# Minibinder design against an XRE family transcriptional regulator from Actinomycetes

Target sequence: MDDGALRTAVGARLRTARTARGLSLGALADRAGIGKGSLSEIENGSRNPTLSTLYALADTLGVPLSRLLAEHPGAEVAGPGITARLLETATDDHGTVEVYALALVPEAVHVSPGHGPGVVEHLLVTRGAVRAGRSGREADLGTGDATRWPADGEHTYTALAGEPAAAVLVIRTPPRP

Starting binder sequence: MSFIFSPDDDDDDFEIILRAYKAYRRYLKENGLSSDDDDDDSEFGEDNLGEDFEEQVRERFRRFRRRR

A model of the two together, with the target as the first chain:
Amino acid sequence: MDDGALRTAVGARLRTARTARGLSLGALADRAGIGKGSLSEIENGSRNPTLSTLYALADTLGVPLSRLLAEHPGAEVAGPGITARLLETATDDHGTVEVYALALVPEAVHVSPGHGPGVVEHLLVTRGAVRAGRSGREADLGTGDATRWPADGEHTYTALAGEPAAAVLVIRTPPRP
Amino acid sequence: MSFIFSPDDDDDDFEIILRAYKAYRRYLKENGLSSDDDDDDSEFGEDNLGEDFEEQVRERFRRFRRRR
Repeated sequence: MDDGALRTAVGARLRTARTARGLSLGALADRAGIGKGSLSEIENGSRNPTLSTLYALADTLGVPLSRLLAEHPGAEVAGPGITARLLETATDDHGTVEVYALALVPEAVHVSPGHGPGVVEHLLVTRGAVRAGRSGREADLGTGDATRWPADGEHTYTALAGEPAAAVLVIRTPPRP
Repeated sequence: MSFIFSPDDDDDDFEIILRAYKAYRRYLKENGLSSDDDDDDSEFGEDNLGEDFEEQVRERFRRFRRRR
């Protein structure tokens, strides 16, 4: 998918989810903790959102992140030191499971805010080495290692040893009441 | 330190990771990114995980379960 087409699709999905909840641009921006101007640019496709920004918006809107990624095969989103690609999503009465391929580079630590009560993330490292988990309680993982953490608080990911890494991320989101 | 799964939720954790890995392997194969003959610069891929990944995960999981 062309980057401009992805931005437009994400923006349109975001606007659809926002208007479905009856939220103004300003109200969503305020609740998600981002600038109103930034949100406007994201919705109209003129700004690439970071992964953590998309997560803040999805959490505020009560939708899984995959809903915002337009459910395109191979949809990719990038943030500092991380690229995420949606592989699979499933939703039922027990919640949503999303599976992502991650590419990590050592240039930055990706910091993700908490995603709400009951959200859990699992990570399996498929190449290289990764430090990941709740801020202040990260684990160092080598290829073939997996861990989980409650994603109701801030958590981080980074590639170790000055080398790129790859991983599979699973996000389990319980159903909204 | 590296753990494959939480000791208290091992069965669910194992199945979730295995399912995710299978989806990841399918993605790699469908896009020509298989580790066997793939030399591209893709940001996604795998290293040192072979055909026996499922068995390797089960073996690491069995080591943790034996301490119950």

All structures and effects on binding described here were computed, not measured.

## Design 1

For predicted binding, the binder replacements D9->M, A20->G, A23->V and F44->Y were together beneficial, and this design became the reference. On the first helix, V23 packed against target L87, E88 and V99, which alanine had only grazed, so better surface coverage may have helped. G20 kept only light contact there. In the loops, M9 traded a salt bridge with target R148 for packing on T147, while Y44 made no lasting contact.

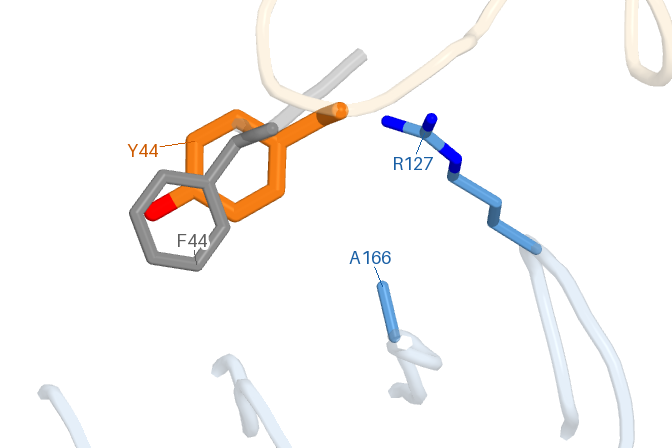
F44->Y near target R127 and A166, with the old side chain gray, the new one orange and target residues blue. The close-ups each come from a single predicted structure, whose polar contacts are dashed; the discussion ignores those that don't recur across predictions.

## Design 2

D8->I, I16->E, Y27->D and E43->N produced far weaker predicted binding, with no reliable placement on the target. Loop residue D8 had paired with target R148, while E43 had only brushed R127. On the helix, I16 had covered target V97, H122 and R172, and Y27 had rested on R85 and L87. Carboxylates were probably poor substitutes for those packing side chains.

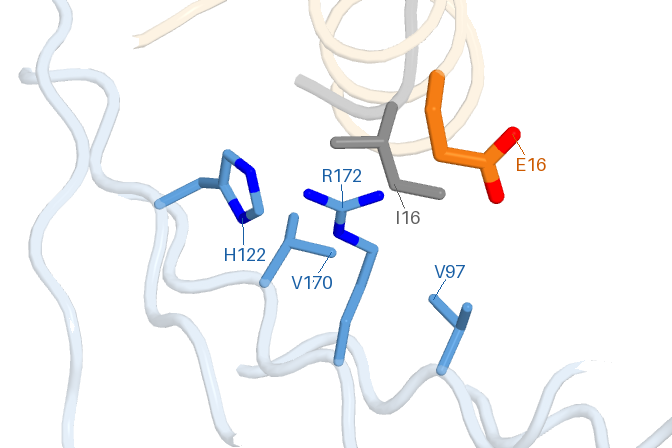
I16->E with target V97, H122, V170 and R172.

## Design 3

Predicted affinity following Y27->W, S42->N and N48->A turned out essentially unchanged, so the reference stayed. W27 lost tyrosine's hydrogen bond to target R85 but still packed on R85 and L87 and also reached A101, suggesting room for a larger ring. Loop positions 42 and 48 had little contact before or after.

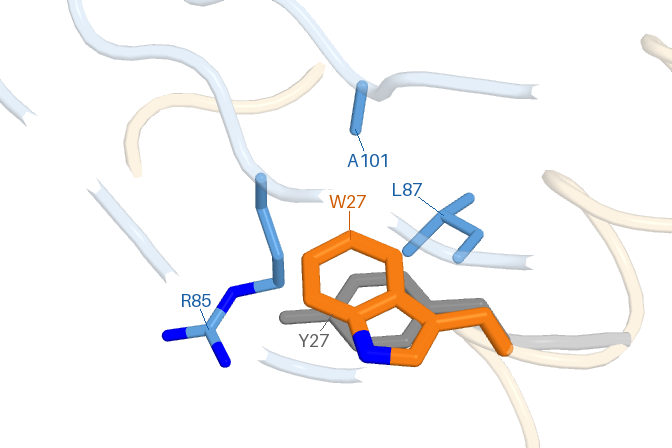
Y27->W with target R85, L87 and A101.

## Design 4

With I17->R, Y21->S, Y27->R and Y44->R, binding was expected to fall far below the reference. No dependable complex emerged. Helix residues I17 and Y21 had both packed on target L124, which arginine and serine would probably cover poorly. R27 could also have been repelled by target R85, tyrosine's hydrogen-bond partner. Y44 had no stable contact to lose.

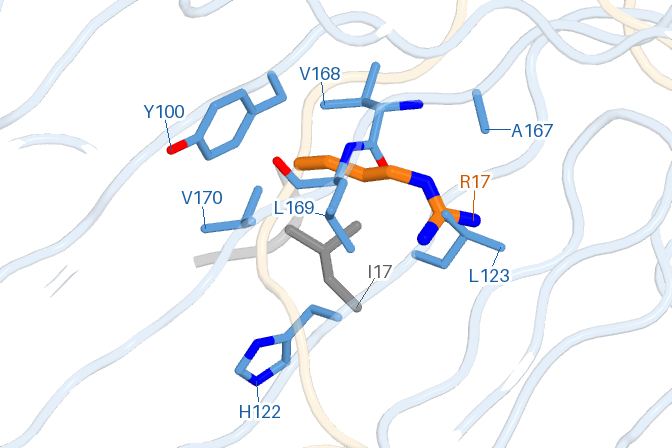
I17->R with target residues including H122, L123, V168 and V170.

## Design 5

The variant with I17->R, Y24->F and R26->H showed much poorer predicted binding, and its position on the target was uncertain. Arginine again displaced the isoleucine that had packed on target H122, L124 and A146. F24 lacked the hydroxyl that had bonded to target T126, and the mostly neutral H26 was unlikely to preserve a salt bridge with E88. Any of these could have contributed.

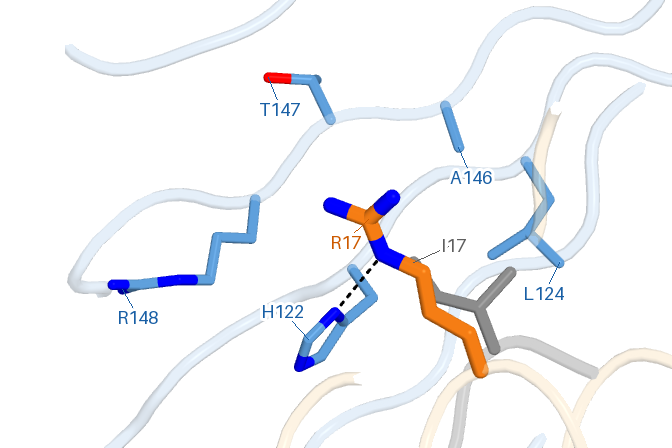
I17->R with target H122, L124, A146, T147 and R148.

## Design 6

S2->A, M9->D, V23->A and Y27->F greatly weakened predicted binding, leaving no trustworthy bound arrangement. S2 had hardly touched the target. The reversions at 9 and 23 removed side chains that had packed on target T147 and on L87, E88 and V99, respectively, while F27 could not hydrogen-bond to R85. These losses may have added up.

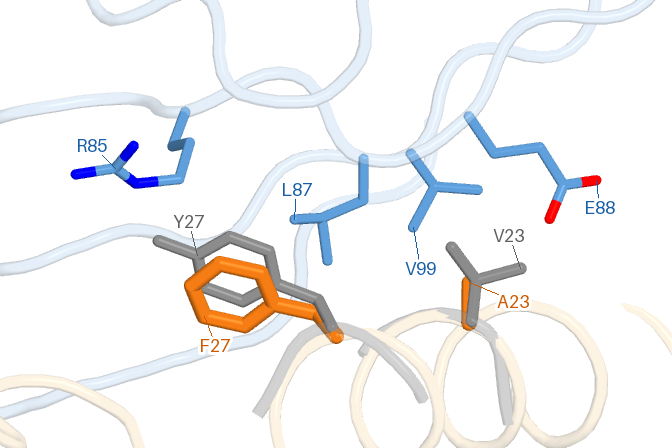
V23->A and Y27->F with target R85, L87, E88 and V99.

## Design 7

For modelled binding, I4->L, M9->D, V23->D and Y24->F were very harmful, and the binder could not be placed with confidence. D23 plausibly clashed in charge with target E88, where valine had packed. Methionine's contact with target T147 and tyrosine's bond to T126 were also sacrificed. Loop residue I4 had hydrogen-bonded through its backbone, which leucine could in principle do too.

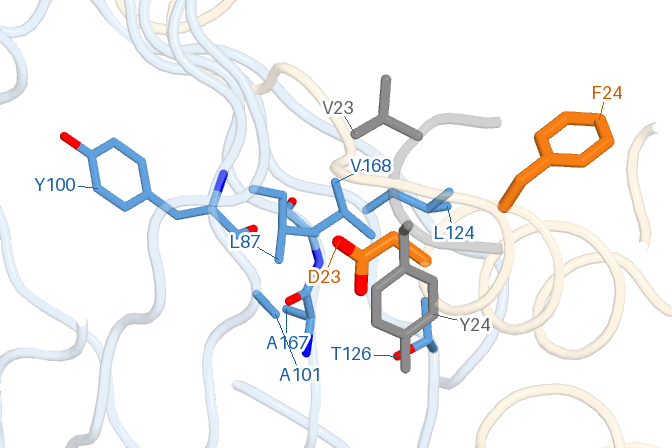
Y24->F and V23->D with target residues including L87, A101, T126 and V168.

## Design 8

I4->T, Y24->L and F53->W produced tighter predicted binding and became part of the reference. T4 hydrogen-bonded to target D145, and backbone bonds now linked binder T4 and S6 to target G144 and A146, much as strands pair in a sheet. Binder M1 and F3 gained packing on target G144 and L124, respectively.

This better-attached N-terminal segment may have outweighed losses elsewhere. L24 still packed on target L87 and T126 but lacked tyrosine's hydrogen bond, and W53, on the second helix, gave up phenylalanine's contacts with L124 and G144.

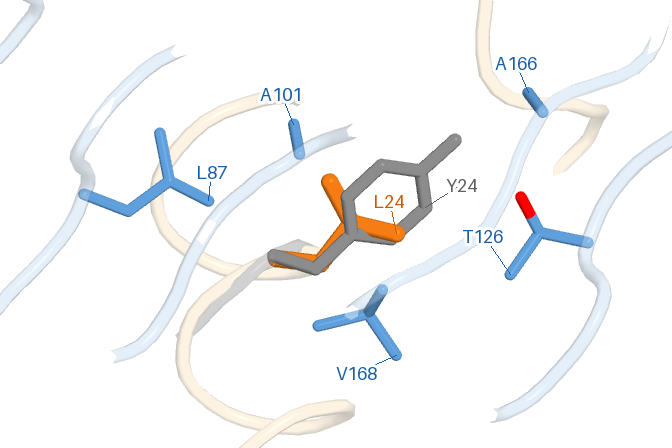
Y24->L with target L87, A101, T126, A166 and V168.

## Design 9

Predicted affinity following D13->S, Y21->F, Y27->G and Y44->L turned out much lower. On the first helix, D13 had hydrogen-bonded to target H122 and formed a salt bridge with R148, whereas serine kept just a hydrogen bond to R148. G27 left target R85 and L87 uncovered, and L44 lost the contacts Y44 had by then made with A101, T126 and A166. F21 preserved tyrosine's packing, making it the least likely cause.

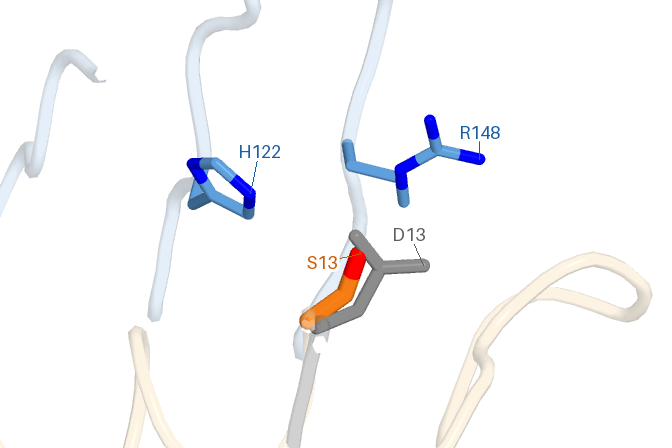
D13->S with target H122 and R148.

## Design 10

With D12->E, Y21->L and W53->F, binding was expected to decrease relative to the reference. Position 12 stayed clear of the target, and L21 kept target L124 but lost T126. F53 returned to the interface at target T126, T143 and G144, while binder M1 and F3 lost packing. Phenylalanine may have competed with the N-terminal segment for that surface.

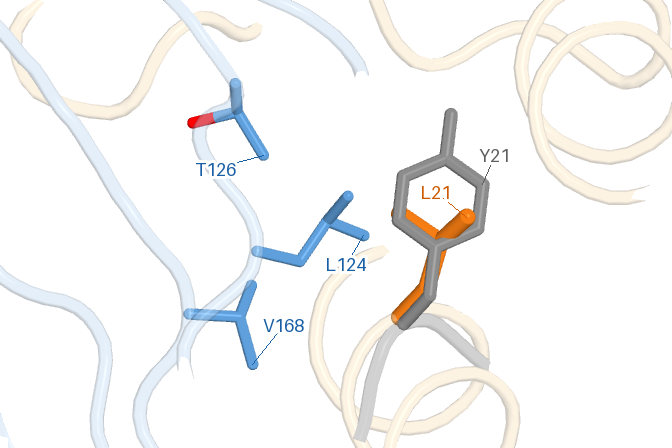
Y21->L with target L124, T126 and V168.

## Design 11

The variant with K22->R, Y27->W and W53->F showed poorer predicted binding. Neither residue at 22 engaged the target, and W27 packed on target R85 and L87 without tyrosine's hydrogen bond. F53 settled on target L124 and G144, and binder M1 and F3 again lost contacts. The repetition supported the idea of competition, although W53->F was never tested alone.

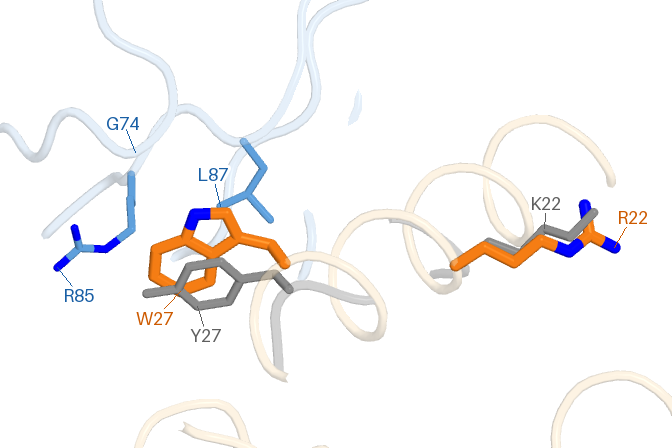
Y27->W and K22->R, with target G74, R85 and L87.

## Design 12

Y21->L, Y27->W and R60->D strengthened predicted binding and were carried into the reference. W27 lost the hydrogen bond but reached target G74 as well as R85 and L87, and L21 retained L124. Binder F3, F5 and M9 gained packing on target G144, A146 and T147, respectively. Position 60, on the second helix, made no stable contact before or after.

Y21->L and Y27->W had each appeared in a less favorable design alongside W53->F. Keeping W53 may therefore have mattered, though an indirect effect of D60 was also possible.

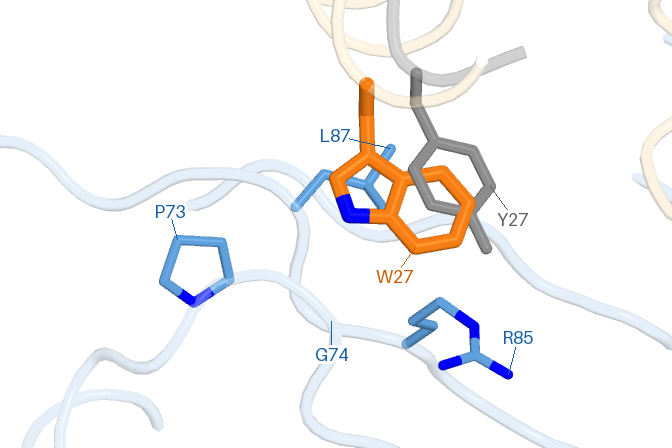
Y27->W with target P73, G74, R85 and L87.

## Design 13

For predicted binding, R19->E, V23->E and E43->M were strongly harmful. Helix residue R19 had paired with target E88 and packed on V97, and glutamate did neither. E23 lost target L87 and brought negative charge next to E88, a likely source of repulsion. M43 removed a like-charge pairing with target E76 but also lost a backbone hydrogen bond to R127.

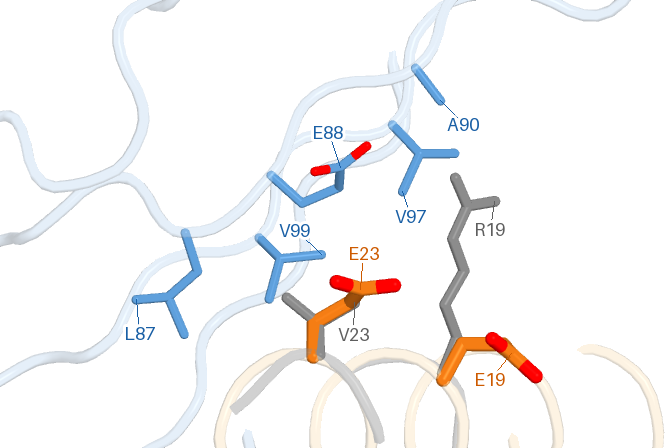
V23->E and R19->E with target L87, E88, A90, V97 and V99.

## Design 14

D8->Q, D12->W, R26->N and S42->E produced far weaker predicted binding. Q8 hydrogen-bonded to target T147 and the R148 backbone but could not keep the salt bridge, and N26 lost arginine's pairing with E88. E42 kept only the backbone bond to target R127, while W12 merely skimmed R172. Neutral amides apparently did not make up for the charge pairs.

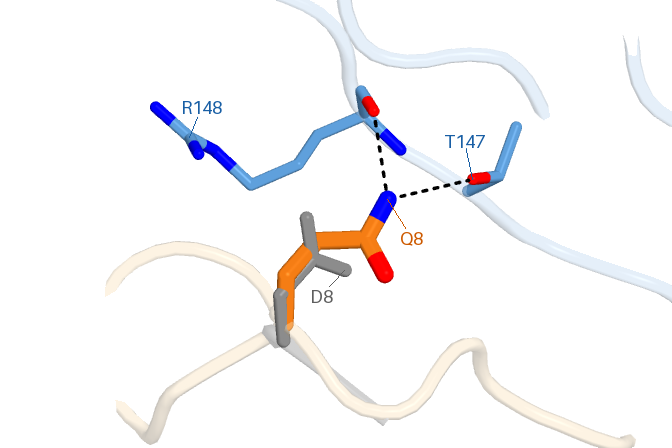
D8->Q with target T147 and R148.

## Design 15

Predicted affinity following M1->I, L24->V and N48->Q turned out lower. I1 had only a faint contact with target T143, where methionine had packed, and the longer Q48 lost asparagine's hydrogen bond to the T126 backbone. V24 touched target L87 and V168 as leucine had, so its contacts explained little. Binder Y44 also lost its interactions with target R85 and L102.

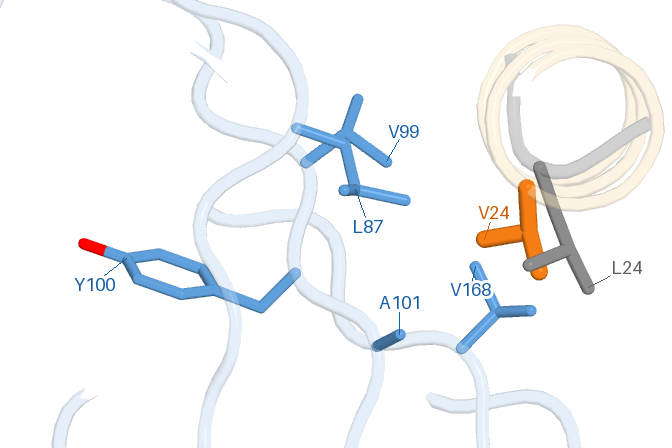
L24->V with target L87, V99, Y100, A101 and V168.

## Design 16

With F3->Y, I17->Y, R19->V and R26->D, binding was expected to drop sharply, and no convincing complex was found. Both arginines that had paired with target E88 were gone, one exchanged for a potentially repulsive aspartate. The tyrosines may also have been too bulky or polar around target L124, where F3 and I17 had packed.

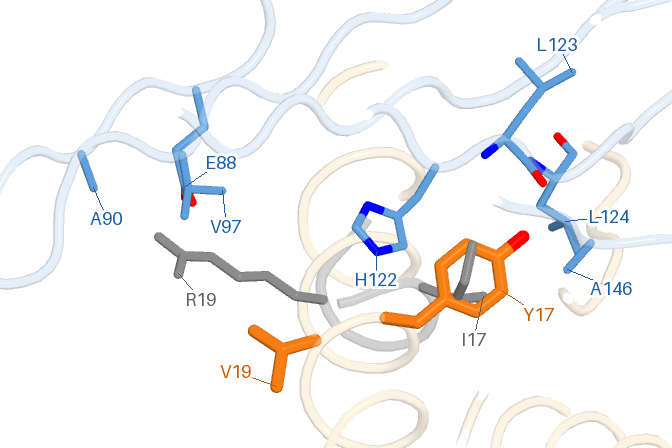
I17->Y and R19->V with target E88, A90, V97, H122, L123, L124 and A146.

## The final design and what the predictions favored

Design 12 was the best overall. It combined the replacements from designs 1, 8 and 12, and was predicted to bind far better than the starting binder, with a confidently modelled interface.

Final sequence: MSFTFSPDMDDDDFEIILRGLKVLRRWLKENGLSSDDDDDDSEYGEDNLGEDWEEQVREDFRRFRRRR

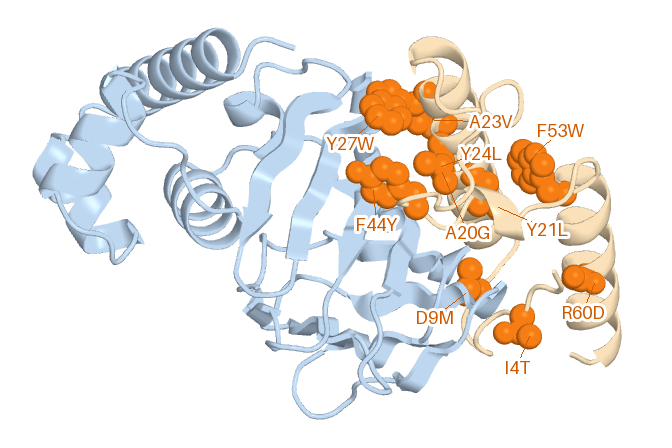
The whole final complex, with the target pale blue, the binder pale orange and side chains that differ from the start as orange spheres.

Since replacements always came in groups, the preferences at single positions remained inferences. The predictions favored a nonpolar face on the binder's first helix, lying across the target's strands. I16 and I17 covered the region around target H122, L21 met L124, and V23 and L24 packed around L87. Position 27 suited a large aromatic against target R85 and L87.

Complementary charges bordered this face, with binder D8 and D13 at target R148, and binder R19 and R26 at target E88. The N-terminal segment added backbone pairing with target G144 and A146, helped by a small polar T4 and nonpolar M1, F3, F5 and M9. Binder S42, Y44 and N48 supplied hydrogen bonds around target T126 and R127.

The predictions disfavored designs that put charges at binder positions 16, 17, 23 or 27, added acids near target E88, or removed the flanking salt bridges. Once the N-terminal segment was in place, they also favored keeping W53 over a phenylalanine that could compete for its site.